# Antibody Fv mutations against a MarR family regulator

The target was a MarR family transcriptional regulator from Actinomycetes.

Target sequence (residues cited without a prefix): MPAKSPKPKKSKASHEVEVRRVYDPPEPVDGVRVLVDRLWPRGMAKGDERIAGVEWCKDVAPSSELRTWYGHEEERFGEFAERYRAELAEGAAGEALAHLRELAAGGPLTLLTSTKAVPLSHAAVLREVLGEG

Starting Fv (heavy chain H: and light chain L:, each numbered sequentially): VH: EVQLQESGPSLVKPSQTLSLTCSVTGDSITKYIWSWIRKFPGNKLEYMGYIDFYGDTDYHPSLKSRISITRDTSKNQHYLQLSSVTTEDTATYYCANENYDYWGEGTLVTVSA VL: DIVLTQSPATLSVTPGDSVSLSCRASQSVLDELHWYQQKSHESPRLLIKYADESVSGIPSRFSGSGSGTDFTLSINSVETEDFGMYFCQQVFDEPFTFGGGTKLEIK

In silico complex, binder last:
Amino acid sequence: MPAKSPKPKKSKASHEVEVRRVYDPPEPVDGVRVLVDRLWPRGMAKGDERIAGVEWCKDVAPSSELRTWYGHEEERFGEFAERYRAELAEGAAGEALAHLRELAAGGPLTLLTSTKAVPLSHAAVLREVLGEG
Amino acid sequence: EVQLQESGPSLVKPSQTLSLTCSVTGDSITKYIWSWIRKFPGNKLEYMGYIDFYGDTDYHPSLKSRISITRDTSKNQHYLQLSSVTTEDTATYYCANENYDYWGEGTLVTVSA
Amino acid sequence: DIVLTQSPATLSVTPGDSVSLSCRASQSVLDELHWYQQKSHESPRLLIKYADESVSGIPSRFSGSGSGTDFTLSINSVETEDFGMYFCQQVFDEPFTFGGGTKLEIK
């Protein structure tokens, strides 16, 4: 009996969640595509094919105060992630997170960000949070 | 080829409201986020605010109590209002898109008694 | 507000010289910094976006570098048409502030 009990990682409460730059070409495997930045991507008109059909979920983004404090400083990422998770527990950000969980439950979900340093982005934290359920 | 043109009075009296129009041709204003910027005598540029795709606005904190940016999508125009002006509001006013690659020609507004 | 400090305030050069203009941010703005040129009686013109990305229609002698807090605009072999004002702007967080400018002048 080769049956293994797969450890439910990315599918605990949702389908696979990925993060991509909004400037990259869309892929069919992306599923539902949601922009999670508070600010609209520079150089991106609303009719651009890379953003066509994409929901702008700006309420899920970190507060302006937190984003400014963080500045994507690598040594601050741990504290940033903790504080961002706290913001996601309540208010408009919490409601926006719940919305993303519903989208992820319905199929593949891709989070879009304009940030070049994706591993240090809030979208990376969101991916982890959505994978935990 | 998106083109922007500012219009409005070139002279405004102190304490009045400055009102400017940005007329957009070549594409729909609903496809862009639109900003207002002004240039003071002495070559200092100041971001004033923007209006986004949904009509939501952001304003420079120093102007927040006096500024209003609005739009009329049927006329393909967006507007700047700045209330309670003083001579310190004398500047050339520009409208621009979110990429700042489309700028209007600018309009000089002088605030003088 | 994020403060951008440009230096030098004025740069006097001879056509053919290569120059560098500095913009320093009061906090990290990542790569979200733009450079503009403004000649007398003209609107600002975008030269470089996102610190180092080229803009269509801009001569290749203009280039940008830097990230975080320290940014440089380089002009390789200045031409007479390049004299004017140069501004940096951060687009990292609102308000999207501008630097005080550098005047590039002949001599």

All structures and effects on binding were computed, not measured.

## H:F53→Q/L:D31→Y

The modelled interaction got weaker with H:F53→Q/L:D31→Y. In the starting template, H:F53 in CDR-H2 lay against W40, K46 and W56, while L:D31 in CDR-L1 formed a salt bridge with K116. The mutant could not be placed reliably on the target. Losing either the aromatic ring or the charge might have been responsible.

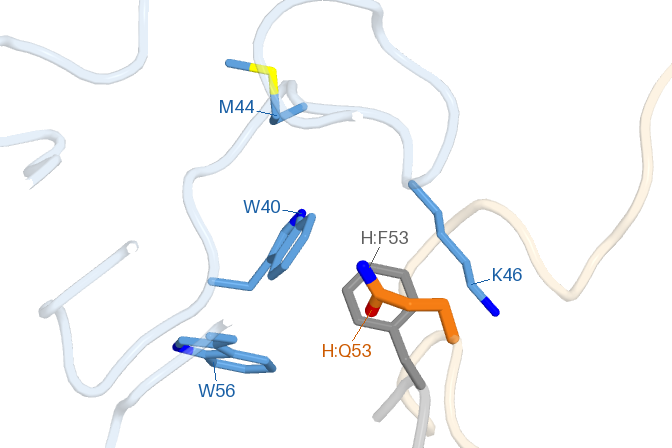
H:F53→Q near W40, M44, K46 and W56, with the old side chain gray, the new one orange and target residues blue. Each close-up shows one of several predicted models, with close polar atoms joined by dashes; only those that persist from model to model count as bonds in the text.

## L:E94→L/L:F96→D

The CDR-L3 pair L:E94→L/L:F96→D weakened the modelled interaction. L:E94 had paired with R38, and L:F96 had rested on L39. The mutations removed an acid from beside an arginine and put one beside a leucine, where burying a charge would probably be costly. No dependable binding mode emerged.

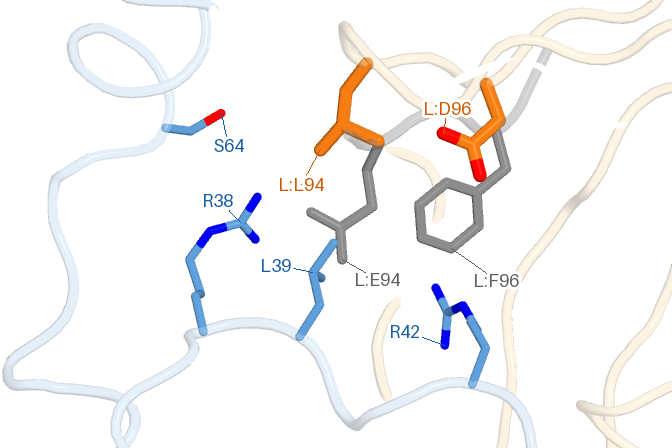
L:E94→L/L:F96→D laid onto the template's pose, with R38, L39, R42 and S64.

## L:F96→Y

With L:F96→Y alone, the modelled interaction was weaker. Tyrosine kept the ring that had met L39 and added only a hydroxyl, yet the mutant's placement became uncertain. This suggested little room for extra length or polarity, whether against the target or within the Fv.

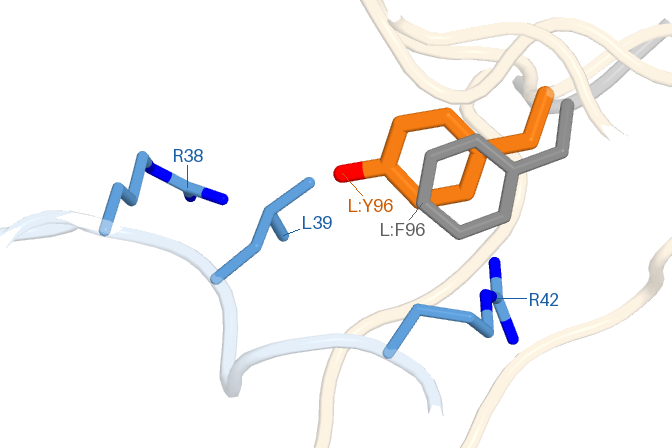
L:F96→Y beside R38, L39 and R42.

## L:Q27→S/L:D93→N

L:Q27→S/L:D93→N made the modelled interaction much stronger. Position L:27 in CDR-L1 only grazed T68 before and after. In CDR-L3, L:D93 had formed salt bridges with R38 and R67 and hydrogen bonds with S64 and T68. The neutral asparagine gave up the salt bridges, but sat against S64 and hydrogen-bonded to its backbone and to T68.

The Fv also shifted. L:D31 left K116 and L:E32 left R67, both to pair with R42, while H:Y54 gained packing on K46 and H:N99 lost it on G43. An amide can donate as well as accept hydrogen bonds, which may have suited this helical stretch, although neither mutation was tested alone. The double mutant became the template.

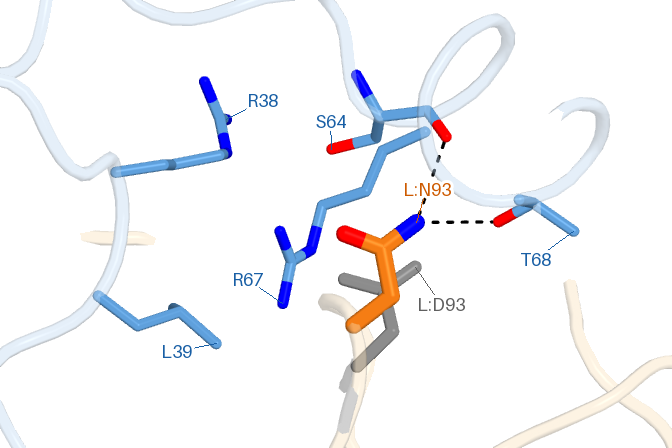
L:D93→N among R38, L39, S64, R67 and T68.

## H:D52→N/H:F53→L/H:D58→E

Three CDR-H2 mutations, H:D52→N/H:F53→L/H:D58→E, gave a weaker modelled interaction. H:D52 had packed on W56 and formed a salt bridge with K58, whereas asparagine merely brushed W56. Leucine at H:53 kept the contacts with W40 and K46, and H:58 lost its marginal contact with R38. The heavy chain gained contacts with W40, A45 and K46, but L:D31 and L:E53 parted from R42. The lost charge pairs were a plausible cause.

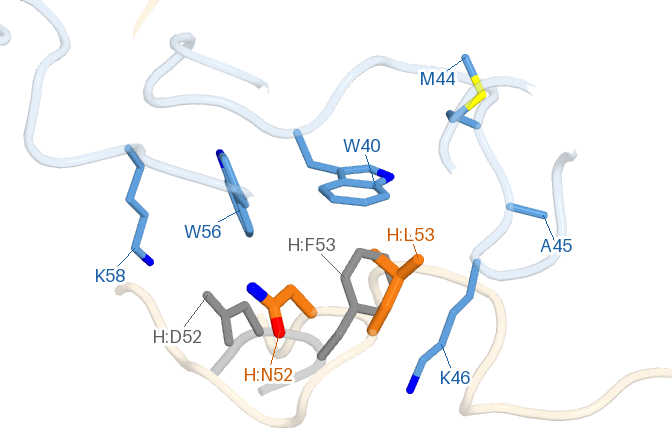
H:D52→N/H:F53→L with W40, M44, A45, K46, W56 and K58.

## H:E98→Q

The modelled interaction grew stronger with H:E98→Q in CDR-H3. The glutamate had made no consistent target contact, and glutamine only skimmed W40. Elsewhere, H:F53 gained packing on W56 and L:E94 on R38. The residue's own contacts did not explain the gain, though removing an unpaired charge near a tryptophan may have made that surface easier to bury. This mutation was carried forward.

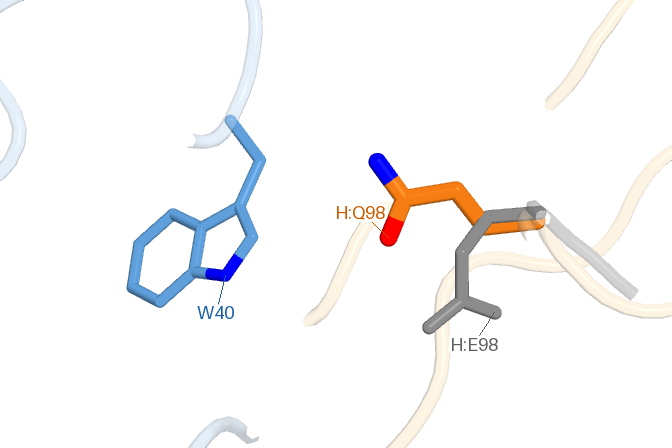
H:E98→Q next to W40.

## H:D52→F/L:D31→H/L:F92→E

H:D52→F/L:D31→H/L:F92→E left the modelled interaction much weaker. The mutant lacked the acids that had paired with K58 and R42. It also replaced L:F92 in CDR-L3, which had lain against R67 and hydrogen-bonded to it through the backbone. No credible pose was found, perhaps because charge pairing was disrupted on both chains at once.

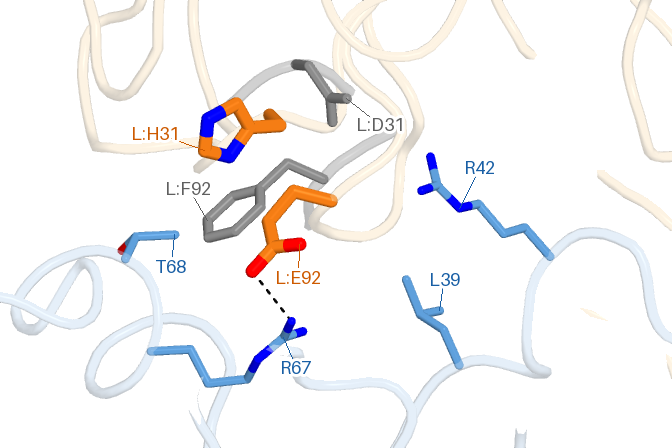
L:D31→H/L:F92→E with L39, R42, R67 and T68.

## H:F53→P/H:Q98→F/L:E94→D

A large weakening of the modelled interaction followed H:F53→P/H:Q98→F/L:E94→D. Proline at H:53 still met W40 and K46 but no longer W56, and H:F98 leaned on R42 instead of skimming W40. The shorter L:D94 kept the R38 salt bridge and added a backbone hydrogen bond with S64, but lost packing on R38 and L39.

Despite heavy-chain gains at W40, A45 and K46, H:I33 came away from W56, and L:D31 and L:E53 from R42. The new contacts apparently could not repay the lost packing and salt bridges.

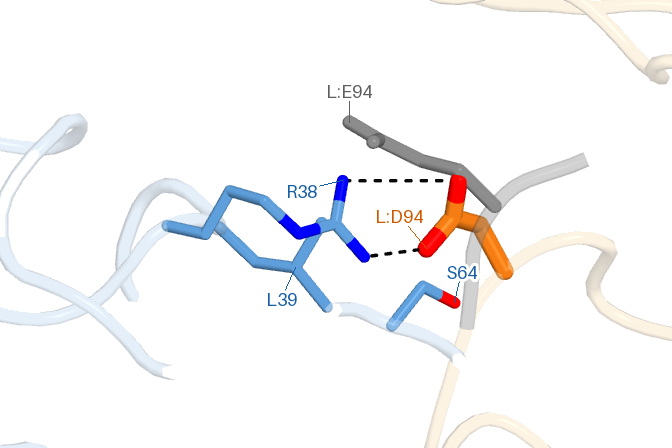
L:E94→D beside R38, L39 and S64.

## L:S27→Q/L:F92→D/L:E94→L

L:S27→Q/L:F92→D/L:E94→L strengthened the modelled interaction. The restored L:Q27 now packed on T68 and hydrogen-bonded to its backbone. L:D92 kept the backbone hydrogen bond to R67, replaced the ring's packing with a salt bridge, and both touched and hydrogen-bonded to H72. L:L94 gave up the R38 salt bridge but still lay against R38 and L39. Elsewhere, L:I2 lost packing on T68 and L:N93 on S64.

A short acid plausibly suited R67 and H72, while leucine could cover L39 and the aliphatic part of R38. The individual contributions were not separated, and all three mutations entered the template. L:E94→L had also been in an earlier, weaker mutant, which made its partner there, L:F96→D, the likelier culprit.

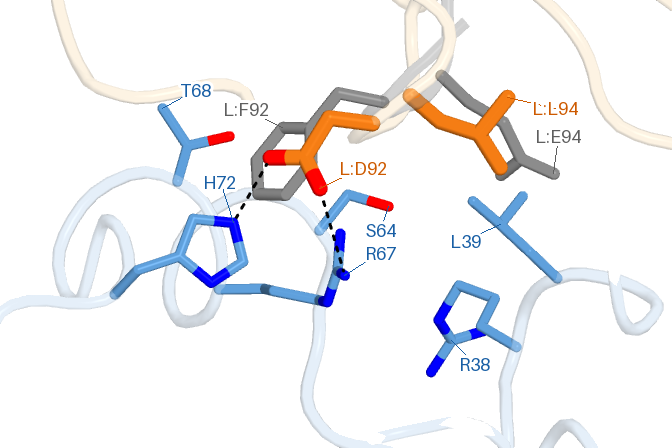
L:F92→D/L:E94→L with R38, L39, S64, R67, T68 and H72.

## H:F53→L/L:S28→N

The modelled interaction weakened under H:F53→L/L:S28→N. Leucine again preserved contact with W40 and K46, but H:I33 lost its packing on W56. In CDR-L1, L:S28 had only grazed G71 and H72, whereas asparagine settled against H72. Both mutants containing H:L53 were thus weaker, hinting that leucine filled the site less well than a flat ring, though neither isolated it.

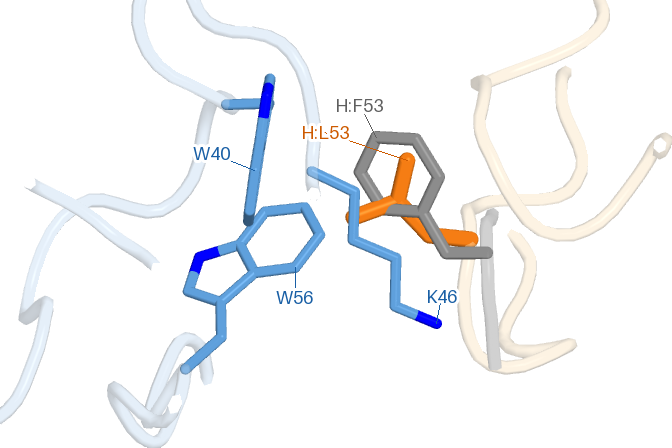
H:F53→L among W40, K46 and W56.

## H:T30→D/H:Y50→M/H:F53→K

For H:T30→D/H:Y50→M/H:F53→K, the modelled interaction was far weaker. H:T30 in CDR-H1 had made a backbone hydrogen bond with K46, and H:Y50 in CDR-H2 had lightly touched R38, W56 and K58. The mutant had no well-defined pose. Lysine at H:53 would have put a positive charge where the ring had met W40 and K46, a likely mismatch, although the other mutations may have contributed.

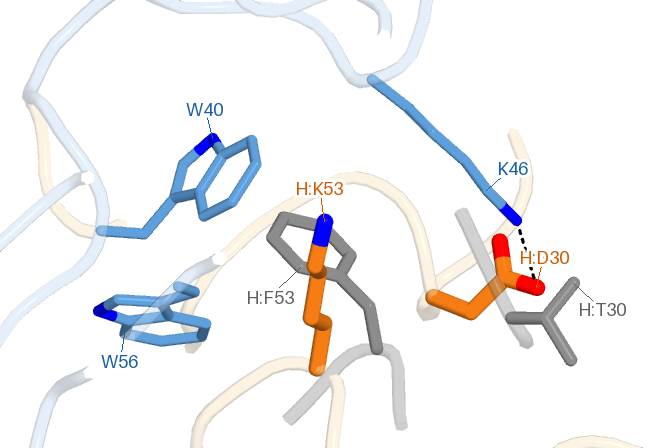
H:T30→D/H:F53→K near W40, K46 and W56.

## H:D52→F/L:S54→L/L:D92→F

H:D52→F/L:S54→L/L:D92→F sharply weakened the modelled interaction. Phenylalanines replaced the acid facing K58 and the acid engaging R67 and H72, while L:S54 in CDR-L2 had had no lasting target contact. The complex could not be modelled with confidence. Earlier templates had accommodated L:F92, so suspicion fell mostly on H:D52→F, shared with another much weaker mutant.

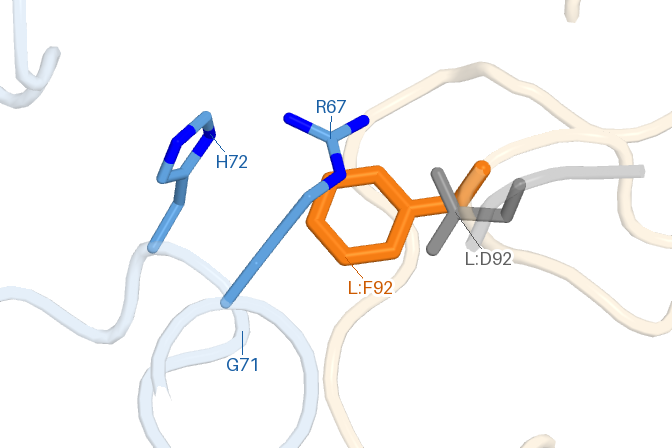
L:D92→F beside R67, G71 and H72.

## H:F53→D

On its own, H:F53→D made the modelled interaction much weaker. It replaced the ring that lay against W40 and K46 with a small acid, and no reliable pose remained. Although aspartate could in principle pair with K46, this site appeared to need nonpolar surface against the tryptophan and the lysine's carbon chain.

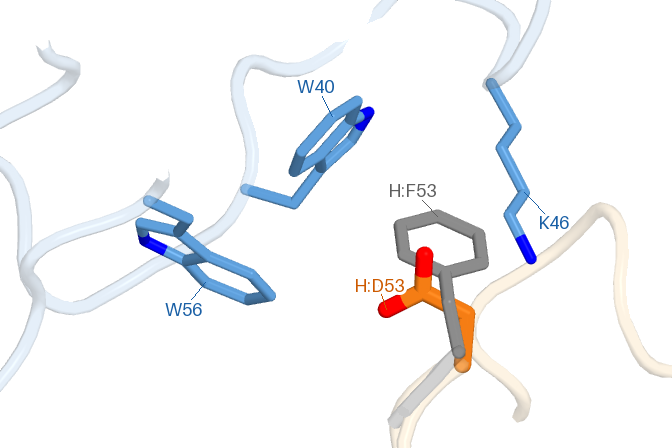
H:F53→D with W40, K46 and W56.

## L:S28→V

The modelled interaction was essentially unchanged by L:S28→V. Valine packed on H72, where serine had only brushed G71 and H72, but the added contact brought no clear benefit. This position seemed peripheral, and the template kept serine.

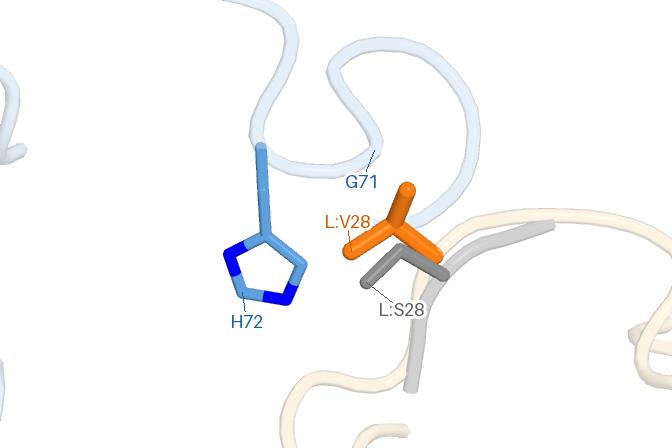
L:S28→V next to G71 and H72.

## H:F53→P

H:F53→P resulted in a weaker modelled interaction. Proline maintained contact with W40 and K46, and H:K31, H:Y32 and H:Y54 gained contacts with K46, A45 and W40, respectively. However, H:I33 lost W56, as it had with leucine in the same template. The phenyl ring may therefore have helped hold the neighbouring loop against the target, besides providing its own packing.

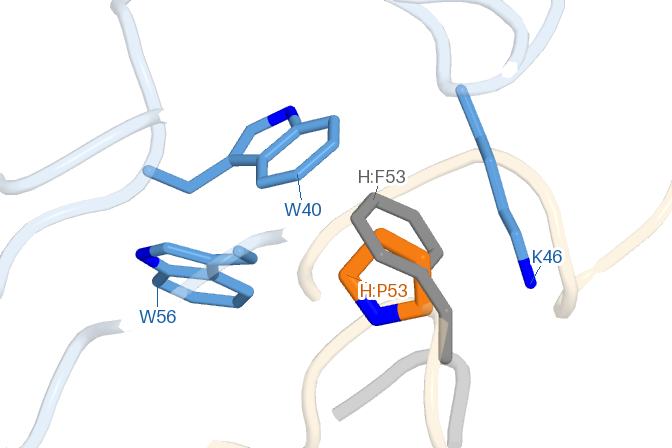
H:F53→P near W40, K46 and W56.

## H:I33→F/L:L30→F

The modelled interaction became much weaker with H:I33→F/L:L30→F. The new rings kept their predecessors' partners: W40 and W56 for H:33 in CDR-H1, and H72 for L:30 in CDR-L1. Only the packing of L:D92 on H72 was lost, which hardly explained so large a decline. Crowding by one or both rings was possible.

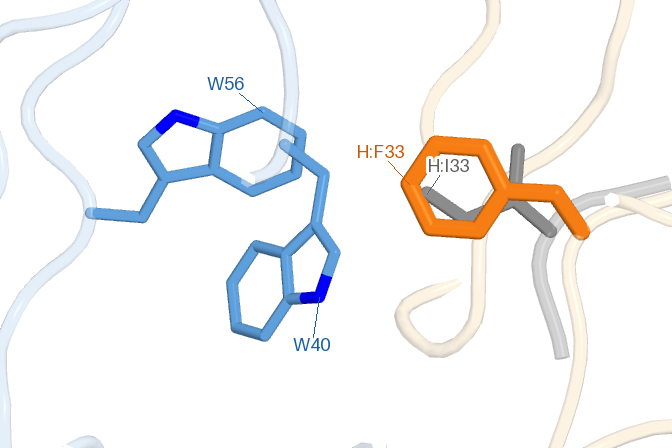
H:I33→F against W40 and W56.

## The resulting Fv

The best design was the template established by L:S27→Q/L:F92→D/L:E94→L. Relative to the start, it carried H:E98→Q/L:F92→D/L:D93→N/L:E94→L, with L:Q27 restored. Its modelled interaction was much stronger than the starting one, and its interface was predicted with confidence.

Final sequence: VH: EVQLQESGPSLVKPSQTLSLTCSVTGDSITKYIWSWIRKFPGNKLEYMGYIDFYGDTDYHPSLKSRISITRDTSKNQHYLQLSSVTTEDTATYYCANQNYDYWGEGTLVTVSA VL: DIVLTQSPATLSVTPGDSVSLSCRASQSVLDELHWYQQKSHESPRLLIKYADESVSGIPSRFSGSGSGTDFTLSINSVETEDFGMYFCQQVDNLPFTFGGGTKLEIK

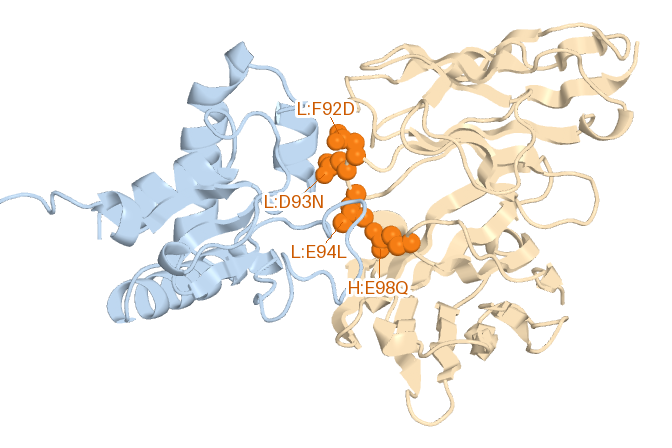
The whole final complex, with the target pale blue, the Fv pale orange and side chains that differ from the start as orange spheres.

## What the predictions favored

On the heavy chain, the predictions favored nonpolar cover for the target's W40, K46 and W56, supplied by H:I33, H:F53 and H:Y54. Aspartate at H:52 paired with K58, and neutral glutamine was preferred to glutamate at H:98. Every mutant that replaced H:F53 or H:D52 was predicted to bind more weakly, although H:D52 was never changed alone.

On the light chain, they favored acids where basic partners were in reach: L:D31, L:E32 and L:E53 around R42, which also met L:Y50, and L:D92 at R67 and H72. The amides L:N93 and L:Q27 hydrogen-bonded along the S64–T68 helix. Nonpolar L:L94 and L:F96 covered the R38–L39 patch, and L:L30 met H72.

The predictions argued against charged or smaller residues at H:53, added polarity at L:96, and enlarging H:I33 and L:L30 together. Salt bridges were not all worth preserving, since the preferred design had shed those with R38. Nor did added contacts ensure a stronger modelled interaction, particularly when packing on W56 or pairing with R42 was lost in exchange.